# Side-chain swaps in a minibinder against a DUF4258 protein

The target is a DUF4258 domain-containing protein from Methanobacteriaceae.

Target sequence: MWENRRDEFVDISEKELEKILVDVRDKEDIILTNHSIKKINERPLQLEWIYNSLIAKFPNYVEKQGLNLFKLHYEHPCKVFKDLIIIIAVGKKIIKVVTTYEQDIGRRG

Starting binder sequence: QSSFFMEIVRLARRGDERAFEELVEEIGEEGAREAYAEIMEVIRRNPGNERVIMSKGAAIIKDYMYEARRAAAQ

Backbone model:
């Protein structure tokens, strides 16, 4: 069974994460567990929004949440005034989606 | 925090030569010329739309960086 700490990342920087994200090119590079998929369906979100964002786009903001845990802010693919937030755990050659949700765009100039 | 690619696009938008220099370091001179040209076209086509410029510009850098790193790994 997958464990977040099995990957033995000690402390990676946002710049190092960004280079890892460059290598995310298809669905095989991404883990969406059955639990995560269930949560996505309950909100609801579209799985293809998550895949397309991770594979074809790049986050506007990156926030480190832990040693290998990052909150990624993407432009929402379908909703003009929203961001798509994807929280990932980073492994050696794979990323795992921990959770995802929609968030209103802040009103900062 | 802004991503590293966003900072490169922001420099390009201001006409700062550091954008090109950063791209050369990451993707090589030939790739940087091509990436920079694509970024400048996005800027030209989307005047005043910072969000679209930053998003599309970063995606361009991602693609060129992937190809450069893949080529170096052979």
């Amino acid at each position: 069974m997958w464990e977040n700490r099995r990957d033995e990342f000690v402390d990676i920087s946002e710049k190092e994460l960004e280079k890892i994200l460059v290598d995310v090119r298809d669905k095989e590079d991404i883990i969406l567990t059955n639990h995560s998929i269930k949560k996505i369906n309950e909100r609801p979100l579209q799985l293809e929004w998550i895949y397309n964002s991770l594979i074809a786009k790049f986050p506007n903001y990156v926030e480190k949440q832990g040693l290998n845990l990052f909150k990624l802010h993407y432009e929402h693919p379908c909703k003009v005034f929203k961001d798509l937030i994807i929280i990932i755990a980073v492994g050696k050659k794979i990323i795992k989606v921990v959770t995802t949700y929609e968030q209103d765009i802040g009103r900062r100039g | 925090q802004s991503s590293f690619f966003m900072e490169i696009v922001r420099l390009a938008r201001r006409g700062d030569e550091r954008a090109f220099e950063e791209l050369v370091e990451e993707i090589g001179e030939e790739g940087a010329r091509e990436a920079y040209a694509e970024i400048m076209e996005v800027i030209r086509r989307n005047p005043g739309n910072e969000r679209v410029i930053m998003s599309k510009g970063a995606a361009i850098i991602k693609d060129y960086m992937y190809e450069a790193r893949r080529a170096a790994a052979q």

All structures here are modeled, so every effect on binding is a prediction rather than a measurement.

## D63E

Binder D63, in helix 4, has no assignable contacts because the starting design cannot be reliably placed on the target. Lengthening it to glutamate is predicted to leave stability about the same. The placement stays uncertain, and D63 is retained.

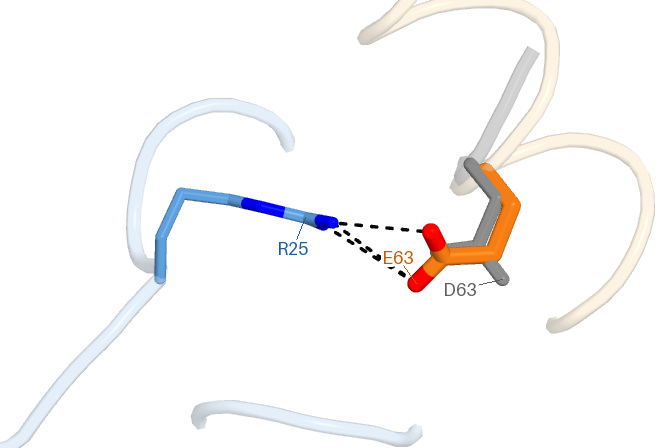
D63E near target R25, with the old side chain in gray, the new one in orange and target residues in blue. The close-ups each come from a single predicted structure, whose polar contacts are dashed; the text goes by what most predictions agree on, which may be fewer bonds.

## F4N

This swap replaces the aromatic F4 in binder helix 1, whose partners are also unknown, with a small amide. It is predicted to destabilize the complex. Neither version docks convincingly, so contacts cannot explain the loss. F4 stays.

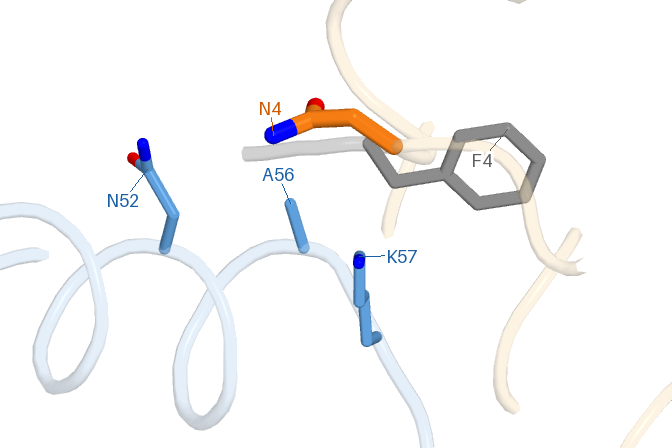
F4N with target N52, A56 and K57, the old binder laid onto the new pose.

## E26D

Binder E26, in helix 2, likewise lacks defined partners. Shortening it to aspartate makes little difference to predicted stability. The charge is conserved and the pose remains unresolved, so the starting design stands.

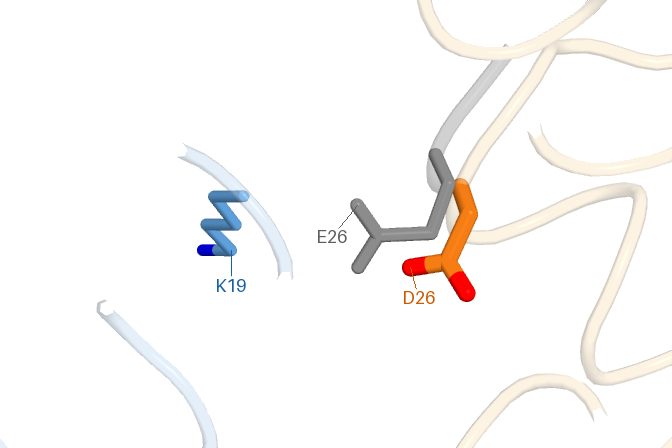
E26D beside target K19.

## M6S

In binder helix 1, M6, still without a known partner, becomes serine. The change is predicted to stabilize the complex. A defined pose emerges, with S6 hydrogen-bonded to target N60. A small polar group probably lets the helix approach this strand more closely than methionine does. This variant becomes the best design so far.

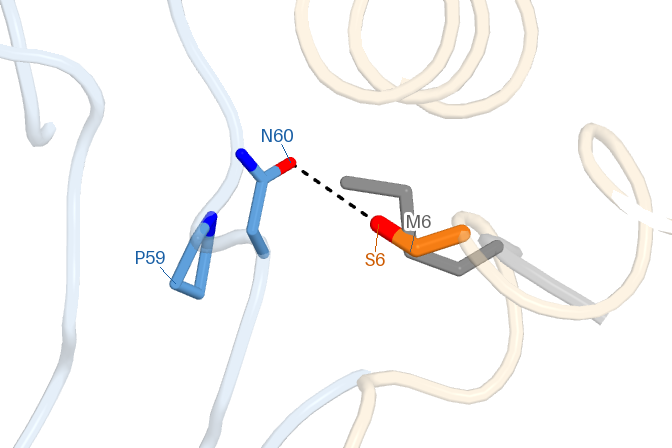
M6S with target P59 and N60.

## S2I

S2, in the binder's N-terminal loop, rests against target Y61. Isoleucine here is predicted to stabilize the complex greatly. The partner is still Y61, but a branched hydrocarbon likely covers the aromatic ring much better than a small hydroxyl side chain can. I2 is carried forward.

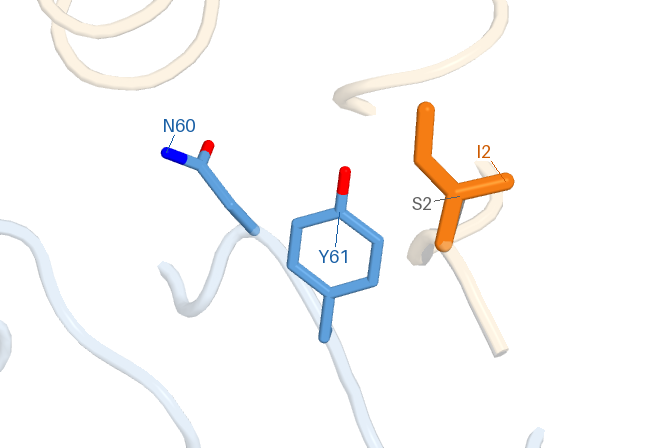
S2I with target N60 and Y61.

## F5L

Binder F5, in helix 1, lies against target V22 and F58. The prediction for leucine is a more stable complex. L5 keeps only the F58 contact, while binder R51 gains a backbone hydrogen bond to target N60. The smaller hydrophobe may let helices 1 and 4 settle better onto the target. L5 joins the best design so far.

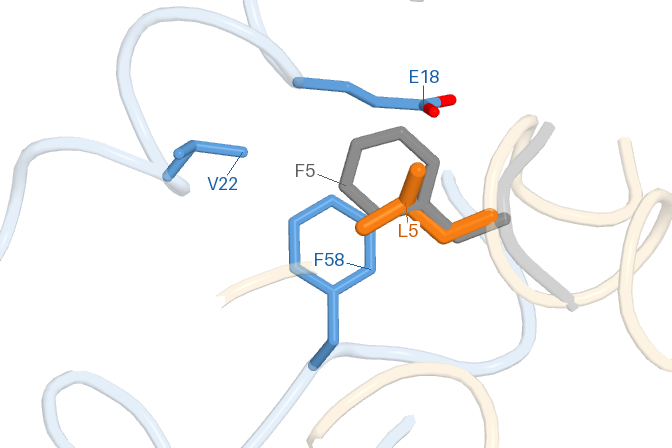
F5L with target E18, V22 and F58.

## F4E

In the docked design, binder F4 leans on target K15 and makes a backbone hydrogen bond to target E18. Glutamate is predicted to destabilize the complex severely. The binder no longer has a reliable placement. Losing the ring's contact with K15 is a plausible cause, perhaps worsened by negative charge near E18. F4 is kept.

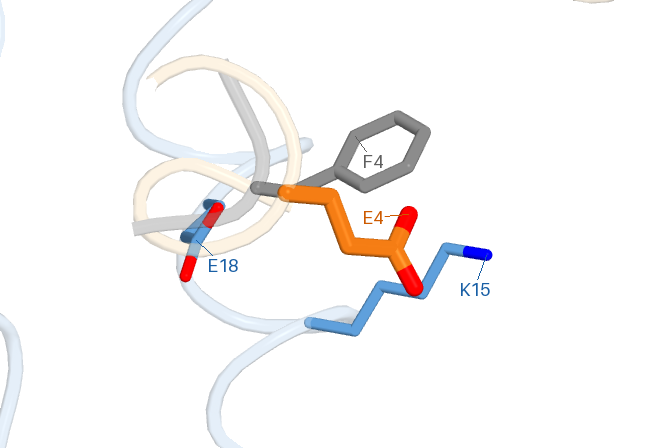
F4E with target K15 and E18, the variant laid onto the earlier design's pose.

## R69K

R69, in binder helix 4, forms a salt bridge with target D23. With lysine, predicted stability is essentially unchanged. K69 preserves the bridge and also lies against D23, suggesting that either positive side chain serves. The design keeps R69.

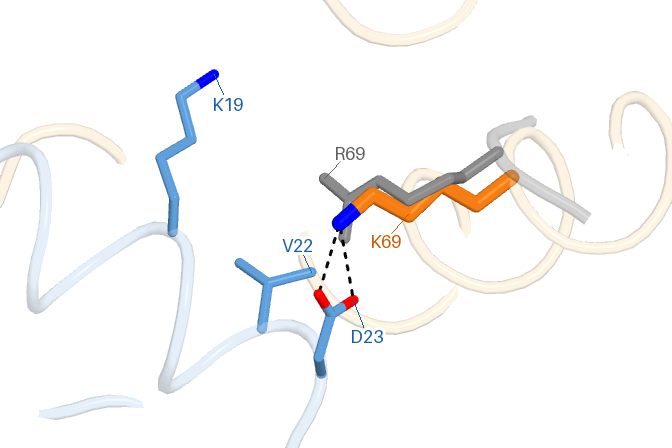
R69K with target K19, V22 and D23.

## R69L

The same partner of target D23 now becomes leucine. This swap is predicted to destabilize the complex. L69 only grazes target V22 and D23. Read alongside the lysine variant, this points to the salt bridge as the position's main contribution, and R69 remains.

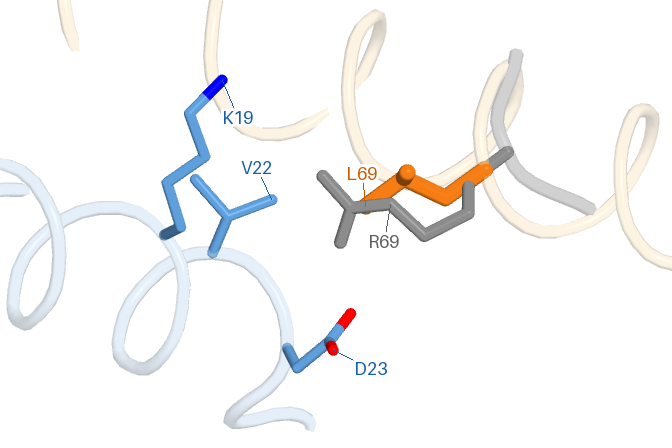
R69L with target K19, V22 and D23.

## F4Q and A59L

Binder F4 contacts target K15 and E18, while A59 in helix 4 sits against target K57. Together, these swaps are predicted to destabilize the complex strongly. Q4 keeps the backbone bond to E18 but loses K15, and L59 meets target A56 instead of K57. Binder R51 and S55 also lose their backbone hydrogen bonds to target N60. Either swap could be responsible, and neither is kept.

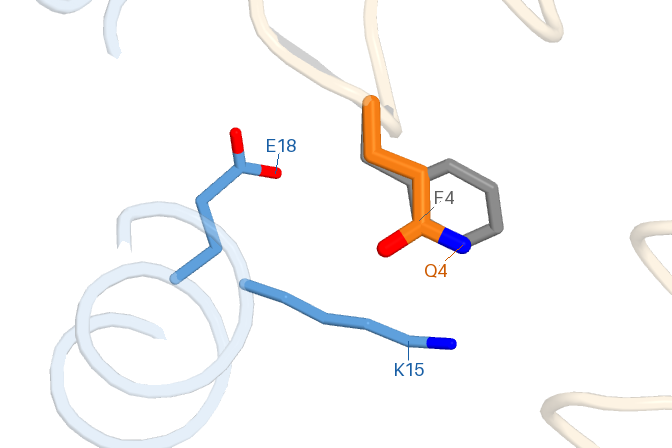
F4Q with target K15 and E18.

## Q1M and K62L

The binder's terminal Q1 touches target E14 and pairs backbone to backbone with target V62. In binder helix 4, K62 lies over target V22 and F58 and hydrogen-bonds to the backbone of target L21, V24, L54, I55 and K57. Heavy destabilization is predicted for the double swap. No dependable pose remains. Leucine cannot replace the lysine's hydrogen bonds, a likely cost, though Q1M may contribute too. Both swaps are dropped.

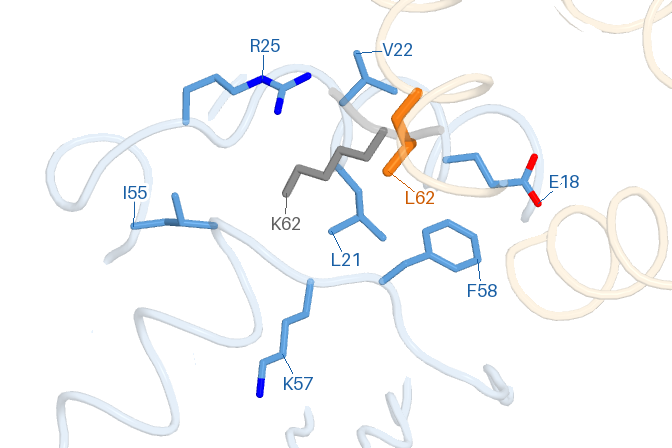
K62L with target E18, L21, V22, R25, I55, K57 and F58.

## V52I and K62F

V52, in binder helix 4, just brushes target E75, while K62 holds the backbone bonds described above. This pair is also predicted to destabilize the complex sharply. I52 remains marginal. F62 contacts target V22, R25 and I55 through F58, but the lysine's hydrogen bonds vanish, as does the bond from binder R51 to target N60. Broad packing seems a poor substitute for polar bonds, although K62F is not tested alone. The best design so far is unchanged.

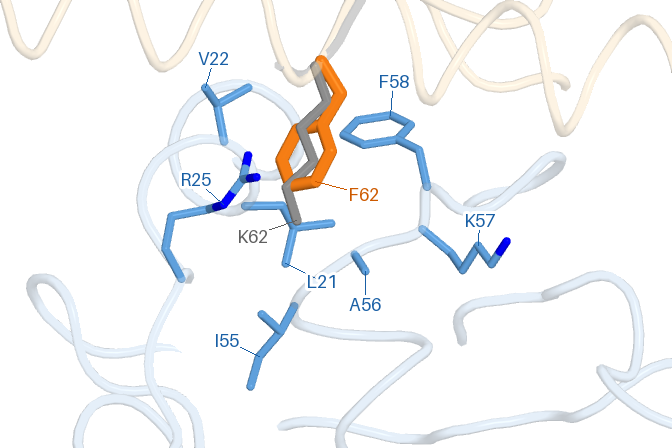
K62F with target L21, V22, R25, I55, A56, K57 and F58.

## S55M and A59F

In binder helix 4, S55 hydrogen-bonds to target E75 and makes a backbone bond to target N60, while A59 touches target K57. Enlarging both gives a large predicted loss of stability. M55 trades those bonds for contact with K57, and F59 meets target A56. Binder F4 gains target K19, but Q1, I2 and R51 lose their contacts with target E14, Y61 and N60, respectively. The combined bulk probably shifts the whole binder. Neither swap is adopted.

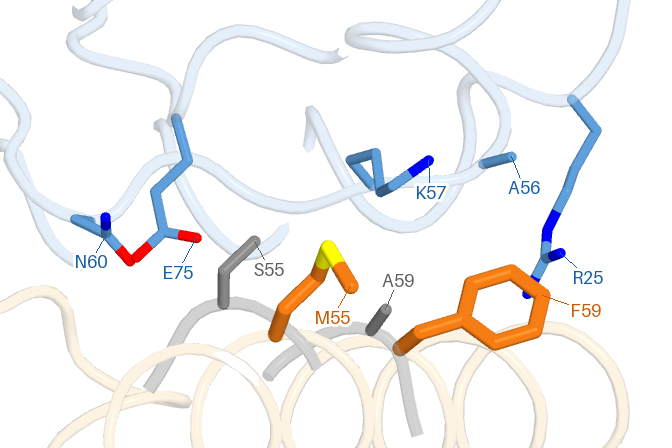
S55M and A59F with target R25, A56, K57, N60 and E75.

## A58M

Binder A58, in helix 4, sits against target F58. Methionine is predicted to destabilize the complex. It reaches target P59 as well, and binder R51 and S55 find new hydrogen bonds to target H76 and K57. However, S6 and R51 lose their bonds to target N60, and R51 loses its salt bridge with target D83. The longer side chain appears to disturb a close fit, so A58 stays.

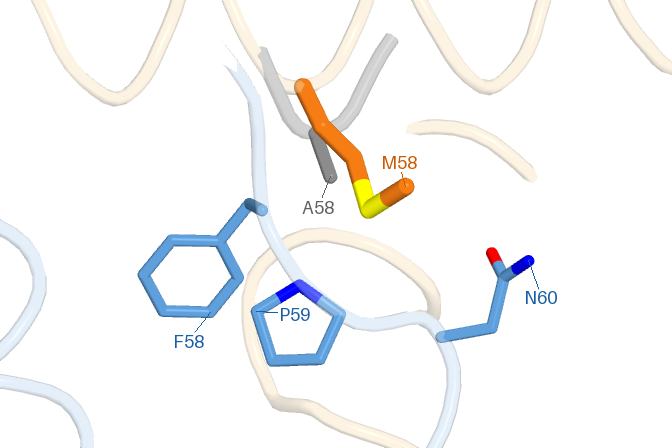
A58M with target F58, P59 and N60.

## S6R

Binder S6, hydrogen-bonded to target N60, becomes arginine. The complex is predicted to be much less stable. R6 still bonds to N60, presses against it and adds a salt bridge to target E75. Yet binder R51 loses its bond to N60, M54 loses contact with it, and Q1 leaves target E14. Crowding likely outweighs the new ion pair, and serine is retained.

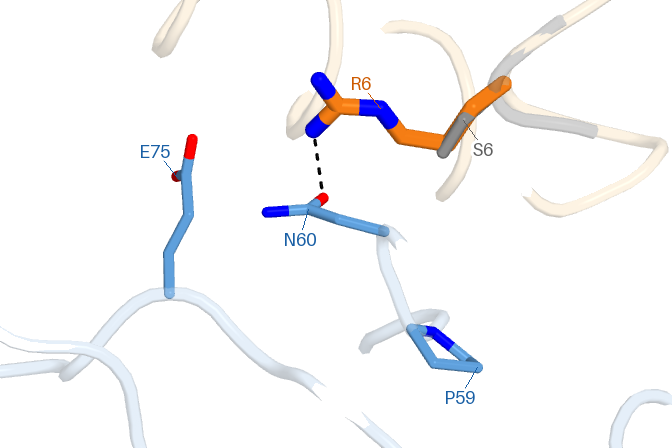
S6R with target P59, N60 and E75.

## S6T

Threonine adds just a methyl group to the serine that bonds to target N60. This is predicted to destabilize the complex. T6 keeps the hydrogen bond and adds packing, but binder R51 and S55 lose their backbone bonds to N60. Methionine, arginine and threonine all fare worse than serine, suggesting very limited room. S6 remains.

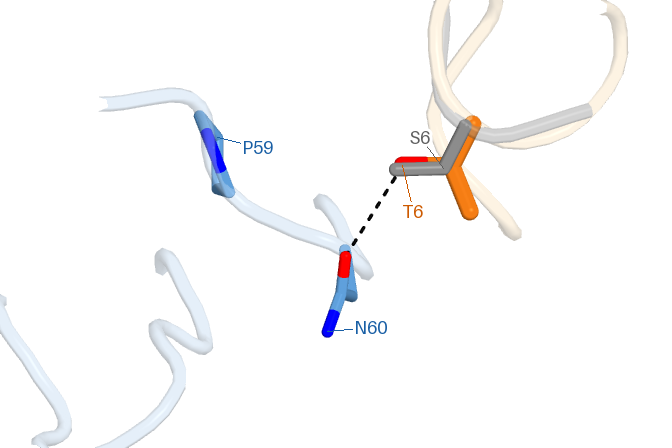
S6T with target P59 and N60.

## E50M and A59V

In binder helix 4, E50 has no persistent target partner, and A59 touches target K57. The two swaps together are predicted to stabilize the complex. M50 also lacks a steady partner, while V59 stays on K57. Binder L5 gains a backbone hydrogen bond to target E18, although S55 packs less against target E75 and K62 loses its bonds to target L21 and V24. Valine may fit K57 more snugly, but the two effects cannot be separated. Both enter the best design so far.

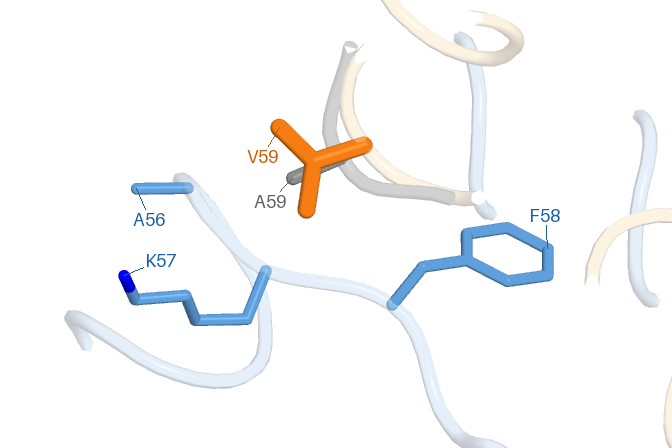
A59V with target A56, K57 and F58.

## K62E

Binder K62 now lies over target V22 and F58, bonds to the backbone of target I55 and K57, and sits near the similarly charged target R25. Reversing its charge is predicted to destabilize the complex drastically. The docking becomes uncertain. Glutamate might pair with R25, but it cannot donate hydrogen bonds to backbone carbonyls, a limitation shared with leucine and phenylalanine. K62 is kept.

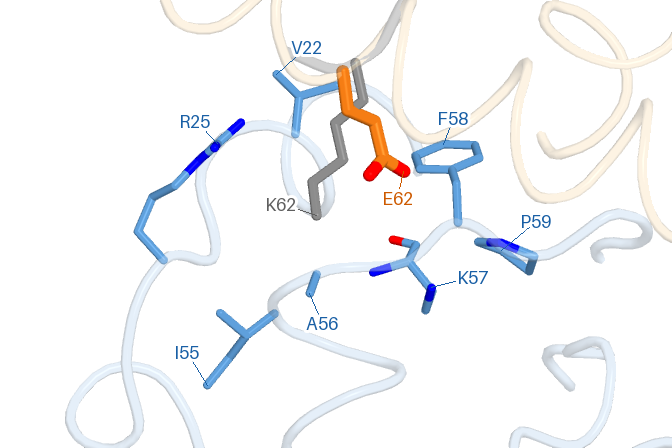
K62E with target V22, R25, I55, A56, K57, F58 and P59, the variant laid onto the earlier design's pose.

## The final design

The best design overall carries S2I, F5L, M6S, E50M and A59V. It has a well-defined modeled interface and is predicted to form a far more stable complex than the starting binder.

Final binder sequence: QISFLSEIVRLARRGDERAFEELVEEIGEEGAREAYAEIMEVIRRNPGNMRVIMSKGAVIIKDYMYEARRAAAQ

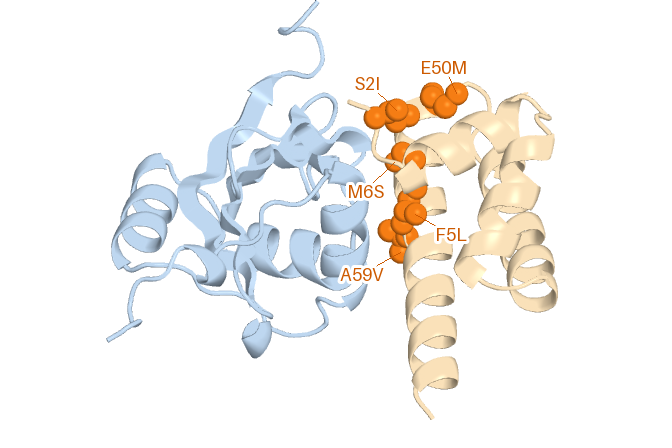
The final complex, with the target in pale blue, the binder in pale orange and side chains that differ from the start as orange spheres.

## What this target wants from a binder

The predictions favor a close fit along target F58 to V62, made by the binder's N-terminal segment and helix 4. Hydrophobic side chains suit binder position 2 (isoleucine on target Y61), position 4 (phenylalanine on target K15) and position 5 (leucine on target F58). Small residues suit the tight spots, with serine at 6 and alanine at 58. Serine at 55 and valine at 59 are also favored, on evidence from paired swaps only.

Among charged binder residues, the predictions favor lysine at 62 to bond with the target backbone, and arginine or lysine at 69 for target D23. The final model also has salt bridges from binder E26, R51 and D63 to target K19, D83 and R25, respectively, though their individual value is not established.

The changes to avoid are polar replacements for binder F4, loss of the lysine at 62 or the charge at 69, and extra bulk near target N60, where new local contacts repeatedly come at the expense of existing hydrogen bonds.